The starting design is an 80-residue minibinder with three helices, directed against CarD, an RNA polymerase-binding transcription factor of Mycobacterium tuberculosis.

Target sequence: MIFKVGDTVVYPHHGAALVEAIETRTIKGEQKEYLVLKVAQGDLTVRVPAENAEYVGVRDVVGQEGLDKVFQVLRAPHTEEPTNWSRRYKANLEKLASGDVNKVAEVVRDLWRRDQERGLSAGEKRMLAKARQILVGELALAESTDDAKAETILDEVLAAAS

Starting binder: QPHPIIDEKDAEKLYESEEEDFQIYMADAREQYETLAAGEGDEDDEDEGIDEKQFLELARFLMLMFMRFLIMLAIMLAQQ

All structures and binding effects described here are computed; none is measured.

The binder's N-terminal loop lies along a CarD strand, with binder I5 pairing backbone to backbone with target R47. Helix 1 runs past target L44, R126 and W85. Acidic residues in and just before helix 2 face target arginines, while helix 3 rests against target Y89, K90 and L93.

Each trial modifies the baseline, the best design so far. Residues belong to the binder unless labelled as the target's.

## Trial 1: Q1T/P4W/D28Y

Introduced into the binder, Q1T/P4W/D28Y leaves predicted affinity about the same, and the baseline stays. W4 reaches beyond target V56 to Y11 and V48. Y28 keeps the hydrogen bond to target S121 and adds packing against target Y89, but loses the bond to the target's G123 backbone. T1 gives up a hydrogen bond to target N52, and the pose shifts. Gains and losses plausibly cancel.

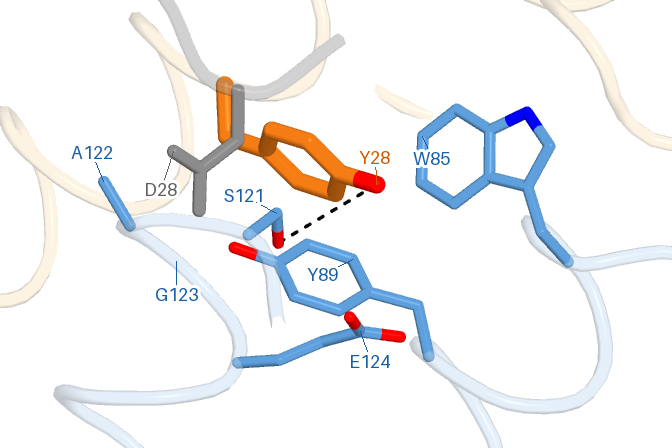
D28Y, with the old side chain gray, the new one orange, and target residues including W85, Y89 and S121 blue. Dashes in these pictures mark polar contacts in a single prediction; only those that persist from model to model count as bonds in the text.

## Trial 2: I5Y/D10R/L62T

It seems that I5Y/D10R/L62T, placed in the baseline, is unfavorable to predicted binding, and it is dropped. Originally I5 contacts target Y34, D10 target L44, and L62 target S86, R87 and K90. The variant cannot be placed reliably, so its contacts are unknown. Disturbing three contact points together may be too much, but no single replacement can be blamed.

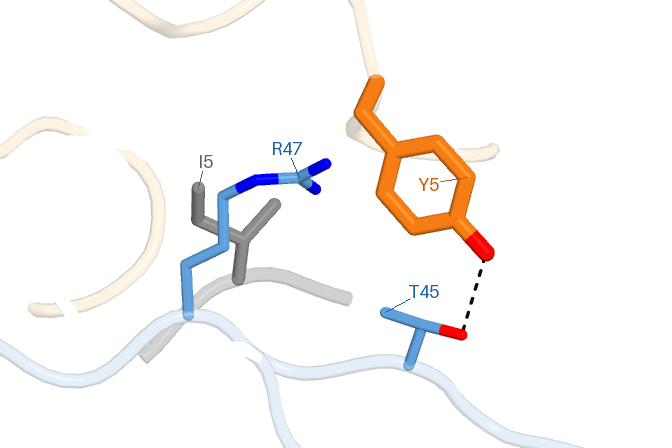
I5Y near target T45 and R47, with the old binder laid onto the new pose.

## Trial 3: Q1Y/H3V/D28F

If Q1Y/H3V/D28F were made, binding would be expected to suffer, so the baseline stands. H3 only grazes CarD, but Q1 hydrogen-bonds to target N52, and D28 to target S121 and G123. A phenylalanine side chain cannot make those bonds. This is only a possible cause, since the variant's pose is again uncertain.

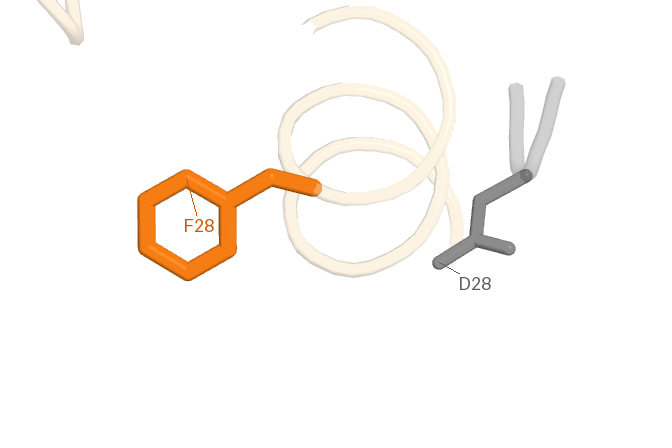
D28F, with the old binder laid onto the new pose and no target residue close enough to draw.

## Trial 4: Q32R/L58F

Versus the baseline, Q32R/L58F is predicted to be the far stronger binder, and both replacements carry forward. In helix 3, L58 hardly reaches CarD, whereas F58 lies against target W85, Y89 and K90. R32, like the glutamine before it, contacts target W85, an aromatic surface that suits arginine's flat, charged tip. The pose shifts, and E20 and D21 gain packing against target R126. The benefit may come from this reseating as much as from either side chain.

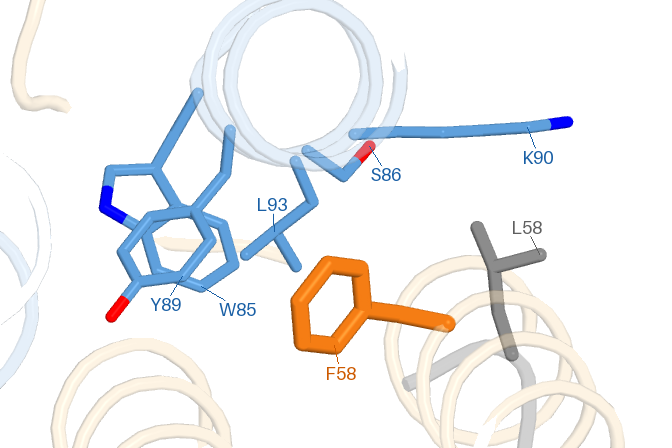
L58F beside target W85, Y89 and K90, with the old binder laid onto the new pose.

## Trial 5: E20K/T35K/F58L

The modelled complex with E20K/T35K/F58L is slightly tighter, and this variant becomes the baseline. The contacts do not explain the gain: K20 loses a salt bridge to target R126, and position 35 makes no lasting contact before or after. Notice, however, that the restored L58 now touches target W85, S86 and Y89, so reaching this patch does not require a ring.

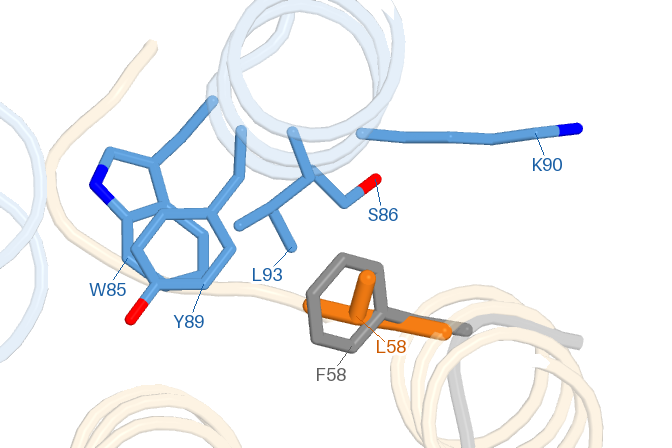
F58L beside target W85, S86 and Y89.

## Trial 6: P2L/K20E/I24L

Incorporating P2L/K20E/I24L is predicted to leave affinity essentially unaltered, so the baseline is kept. L2 adds contacts with target I27, K32 and E51, E20 restores the salt bridge to target R126, and L24 extends from target A122 to G123 and R126. A richer set of contacts need not mean a better design.

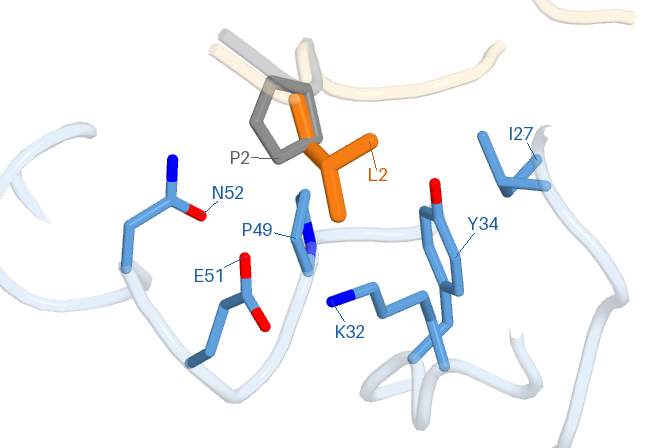
P2L among target I27, K32, P49 and E51.

## Trial 7: P2L/L58F/M65R

Introduced into the binder, P2L/L58F/M65R roughly conserves computed affinity and is not retained. L2 picks up target K32, and F58 adds target K90. Meanwhile R65 nearly abandons target L93, a hydrophobic partner better suited to methionine. That loss may offset the added packing.

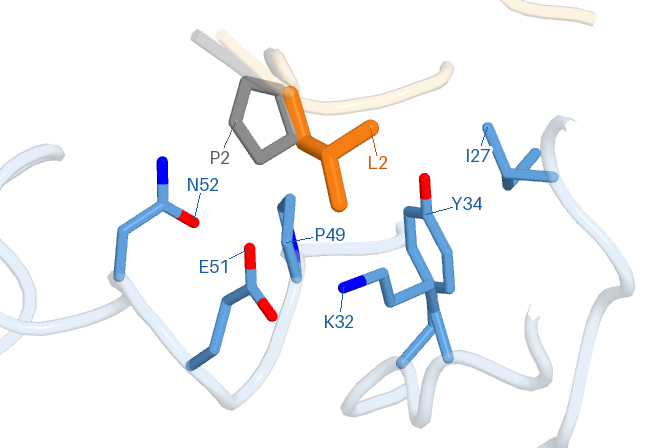
P2L near target K32, P49 and N52.

## Trial 8: I24L/Y25G/G49L/L58F

Placed in the baseline, I24L/Y25G/G49L/L58F appears favorable to predicted binding, and all four replacements carry forward. L24 spreads from target A122 onto G123 and R126. G25 surrenders the tyrosine's broad packing, including that on target Y89, L93 and M127. L49 merely brushes target N84, and F58 keeps leucine's partners.

Elsewhere, S17 gains hydrogen bonds to target R126 and K130. Removing the bulky tyrosine may let helix 1 settle differently, although no variant tests that replacement alone.

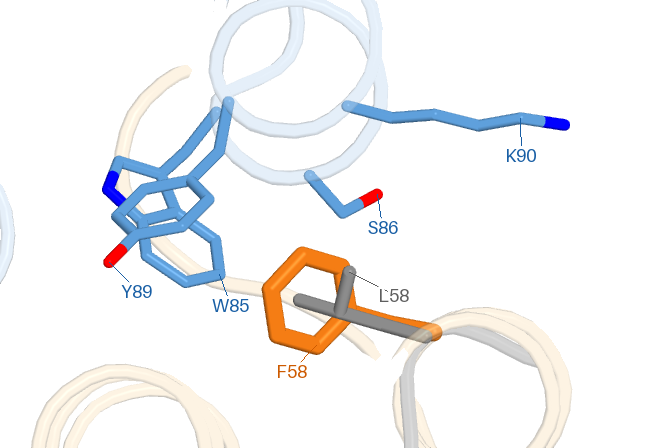
L58F against target W85, S86 and Y89.

## Trial 9: P4Y/I5W/K20L

If P4Y/I5W/K20L were made, predicted binding would be compromised, so it is set aside. Y4 moves from target V56 to V46 and V48. W5 keeps the backbone pairing and adds packing against target R25 and R47, while L20 still touches target R126. However, D10 loses its packing on target L44, and K13 its bond to the target's D43 backbone. Two large rings in the loop may loosen the start of helix 1.

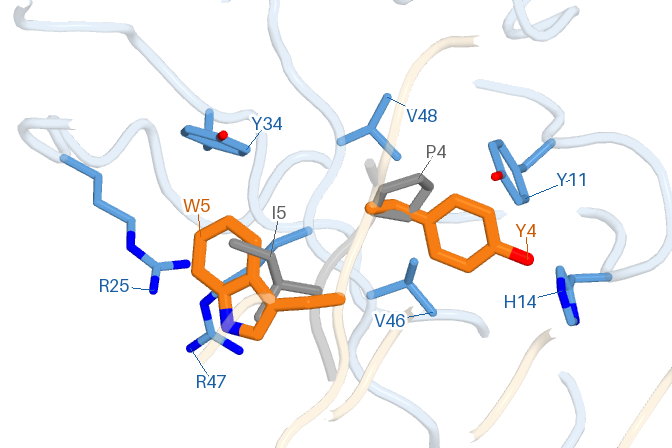
P4Y/I5W near target R25, Y34, V46, R47 and V48.

## Trial 10: R32M/E48Q

Versus the baseline, R32M/E48Q is computed to be a slightly weaker binder and is not kept. M32 still lies against target W85 but cannot form arginine's salt bridge to target E124. In helix 2, E48 pairs with target R88, R114 and R118, whereas Q48 manages only a hydrogen bond to target R88. Lost charge pairing is a likely cause, though the two positions' shares cannot be separated.

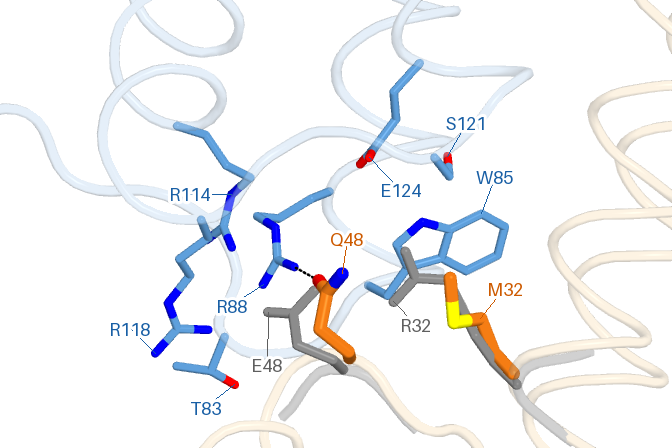
R32M/E48Q with target W85, R88, R114, R118 and E124.

## Trial 11: I5E/Q80Y

The modelled I5E/Q80Y complex is about as tight as the baseline, which stays. E5 retains the contact with target Y34 and the backbone bond to target R47, and adds a salt bridge to target R25. At the previously unengaged C-terminus, Y80 reaches target I27 and Y34. Position 5 may tolerate this change because its strand pairing uses the backbone.

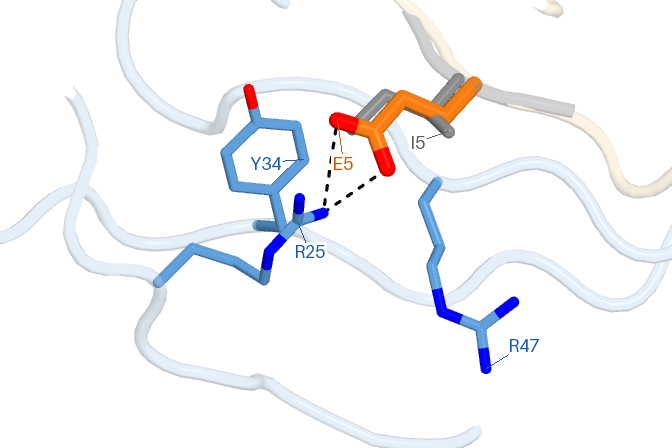
I5E beside target R25, Y34 and R47.

## Trial 12: P2L/K20A

Incorporating P2L/K20A is not expected to alter affinity appreciably, and the baseline is unchanged. L2 again adds target K32. A20 removes a positive charge near target R126 but also most of the packing there, perhaps an even trade. Elsewhere, D45 gains a salt bridge to target R118 while R32 loses its own to target E124.

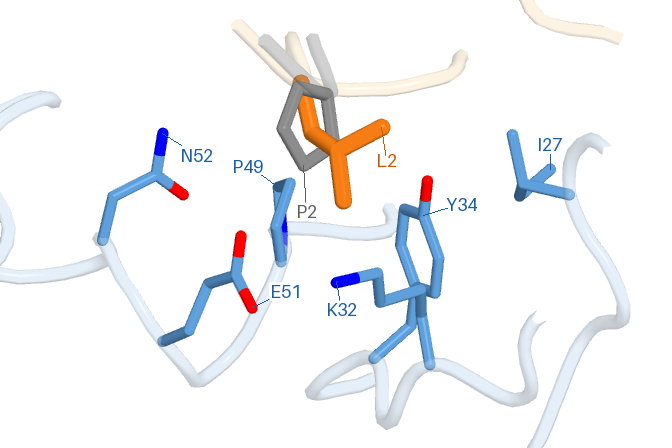
P2L beside target K32, P49 and N52.

## Trial 13: K20Y/D28S/D44Q

Introduced into the binder, K20Y/D28S/D44Q gives a severely compromised predicted affinity and is dropped. No dependable pose emerges. In the baseline, K20 lies against target R126, D44 skims target R118, and D28 touches target W85 while hydrogen-bonding to target S121 and G123. Serine may be too short for that role, but the other two replacements could also contribute.

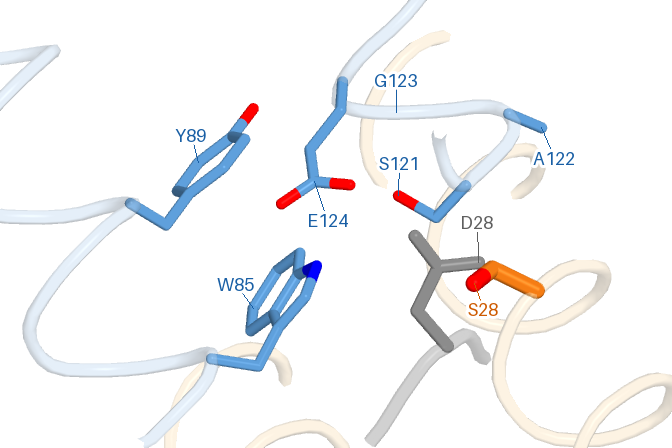
D28S near target W85, S121 and G123.

## Trial 14: P2L/H3F/L14E/K20E

It seems that P2L/H3F/L14E/K20E is largely inconsequential for predicted binding, so the baseline holds. L2 adds target I27 and K32, while F3 remains as peripheral as histidine. E14 keeps target L44 and hydrogen-bonds to target H14, and E20 turns a like-charge encounter with target R126 into a salt bridge. Possibly offsetting these gains, K13 loses its contacts with target D43 and L44.

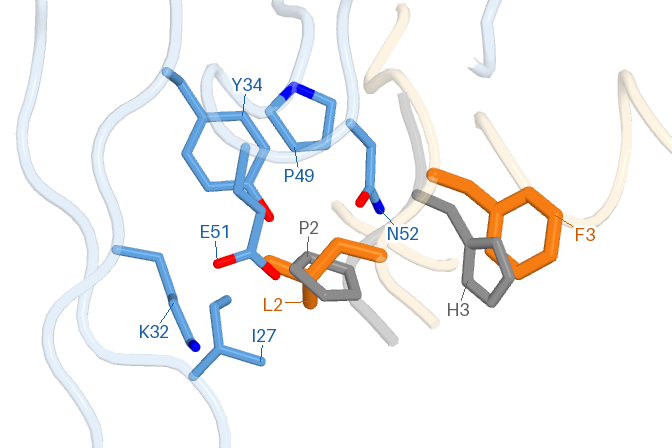
P2L/H3F near target I27, K32, Y34 and P49.

## Trial 15: R32K/F58L

If R32K/F58L were made, predicted binding would be nearly untouched, and the baseline stays. K32 still rests against target W85, though without the salt bridge to target E124, which suggests that this bridge is dispensable. L58 covers target W85, S86 and Y89 just as phenylalanine does.

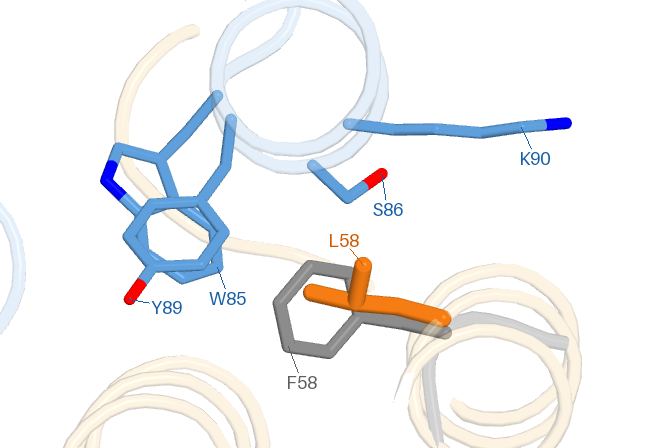
F58L against target W85, S86 and Y89.

## The best design and what CarD favors

The best design is that of trial 8, predicted to bind far better than the start and modelled with a confident interface. It differs from the start by E20K/I24L/Y25G/Q32R/T35K/G49L/L58F.

Final binder: QPHPIIDEKDAEKLYESEEKDFQLGMADARERYEKLAAGEGDEDDEDELIDEKQFLEFARFLMLMFMRFLIMLAIMLAQQ

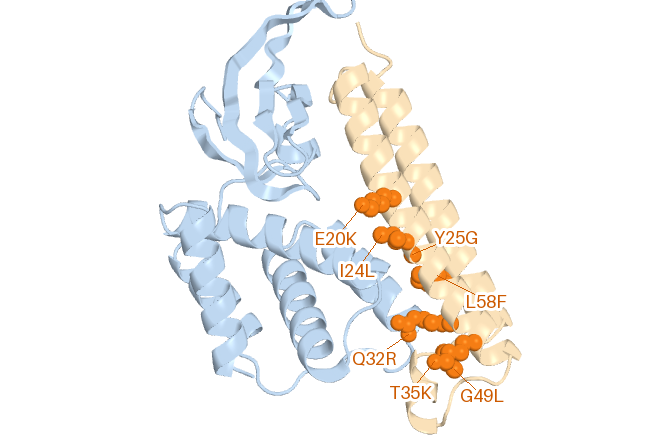
The whole final complex, with the target pale blue, the binder pale orange, and side chains that differ from the start as orange spheres.

The predictions favor a binder that surrounds target W85, here with D28, A29, R32, I50 and F58. Position 32 suits a long, positive side chain, and position 58 accepts phenylalanine or leucine. Hydrophobic F61 and M65 extend this surface to target L93. Position 28 appears to need a side chain that can hydrogen-bond to target S121, as aspartate and tyrosine do.

Around this center, the models favor acidic or polar partners for CarD's basic residues: E48 for target R88, R114 and R118, and S17 and D21 for target R126 and K130. Leucine at 24 with glycine at 25 fits alongside, while position 20 tolerates either charge. On the target's strands, position 5 supplies backbone pairing, and D10, K13 and L14 gather around target L44.

Since replacements always come in groups, the cautions are tentative. The predictions argue against phenylalanine or serine at 28, large rings at both 4 and 5, the I5Y/D10R/L62T combination, and neutralizing 32 and 48 together. Extra contacts at the chain ends bring no evident predicted gain.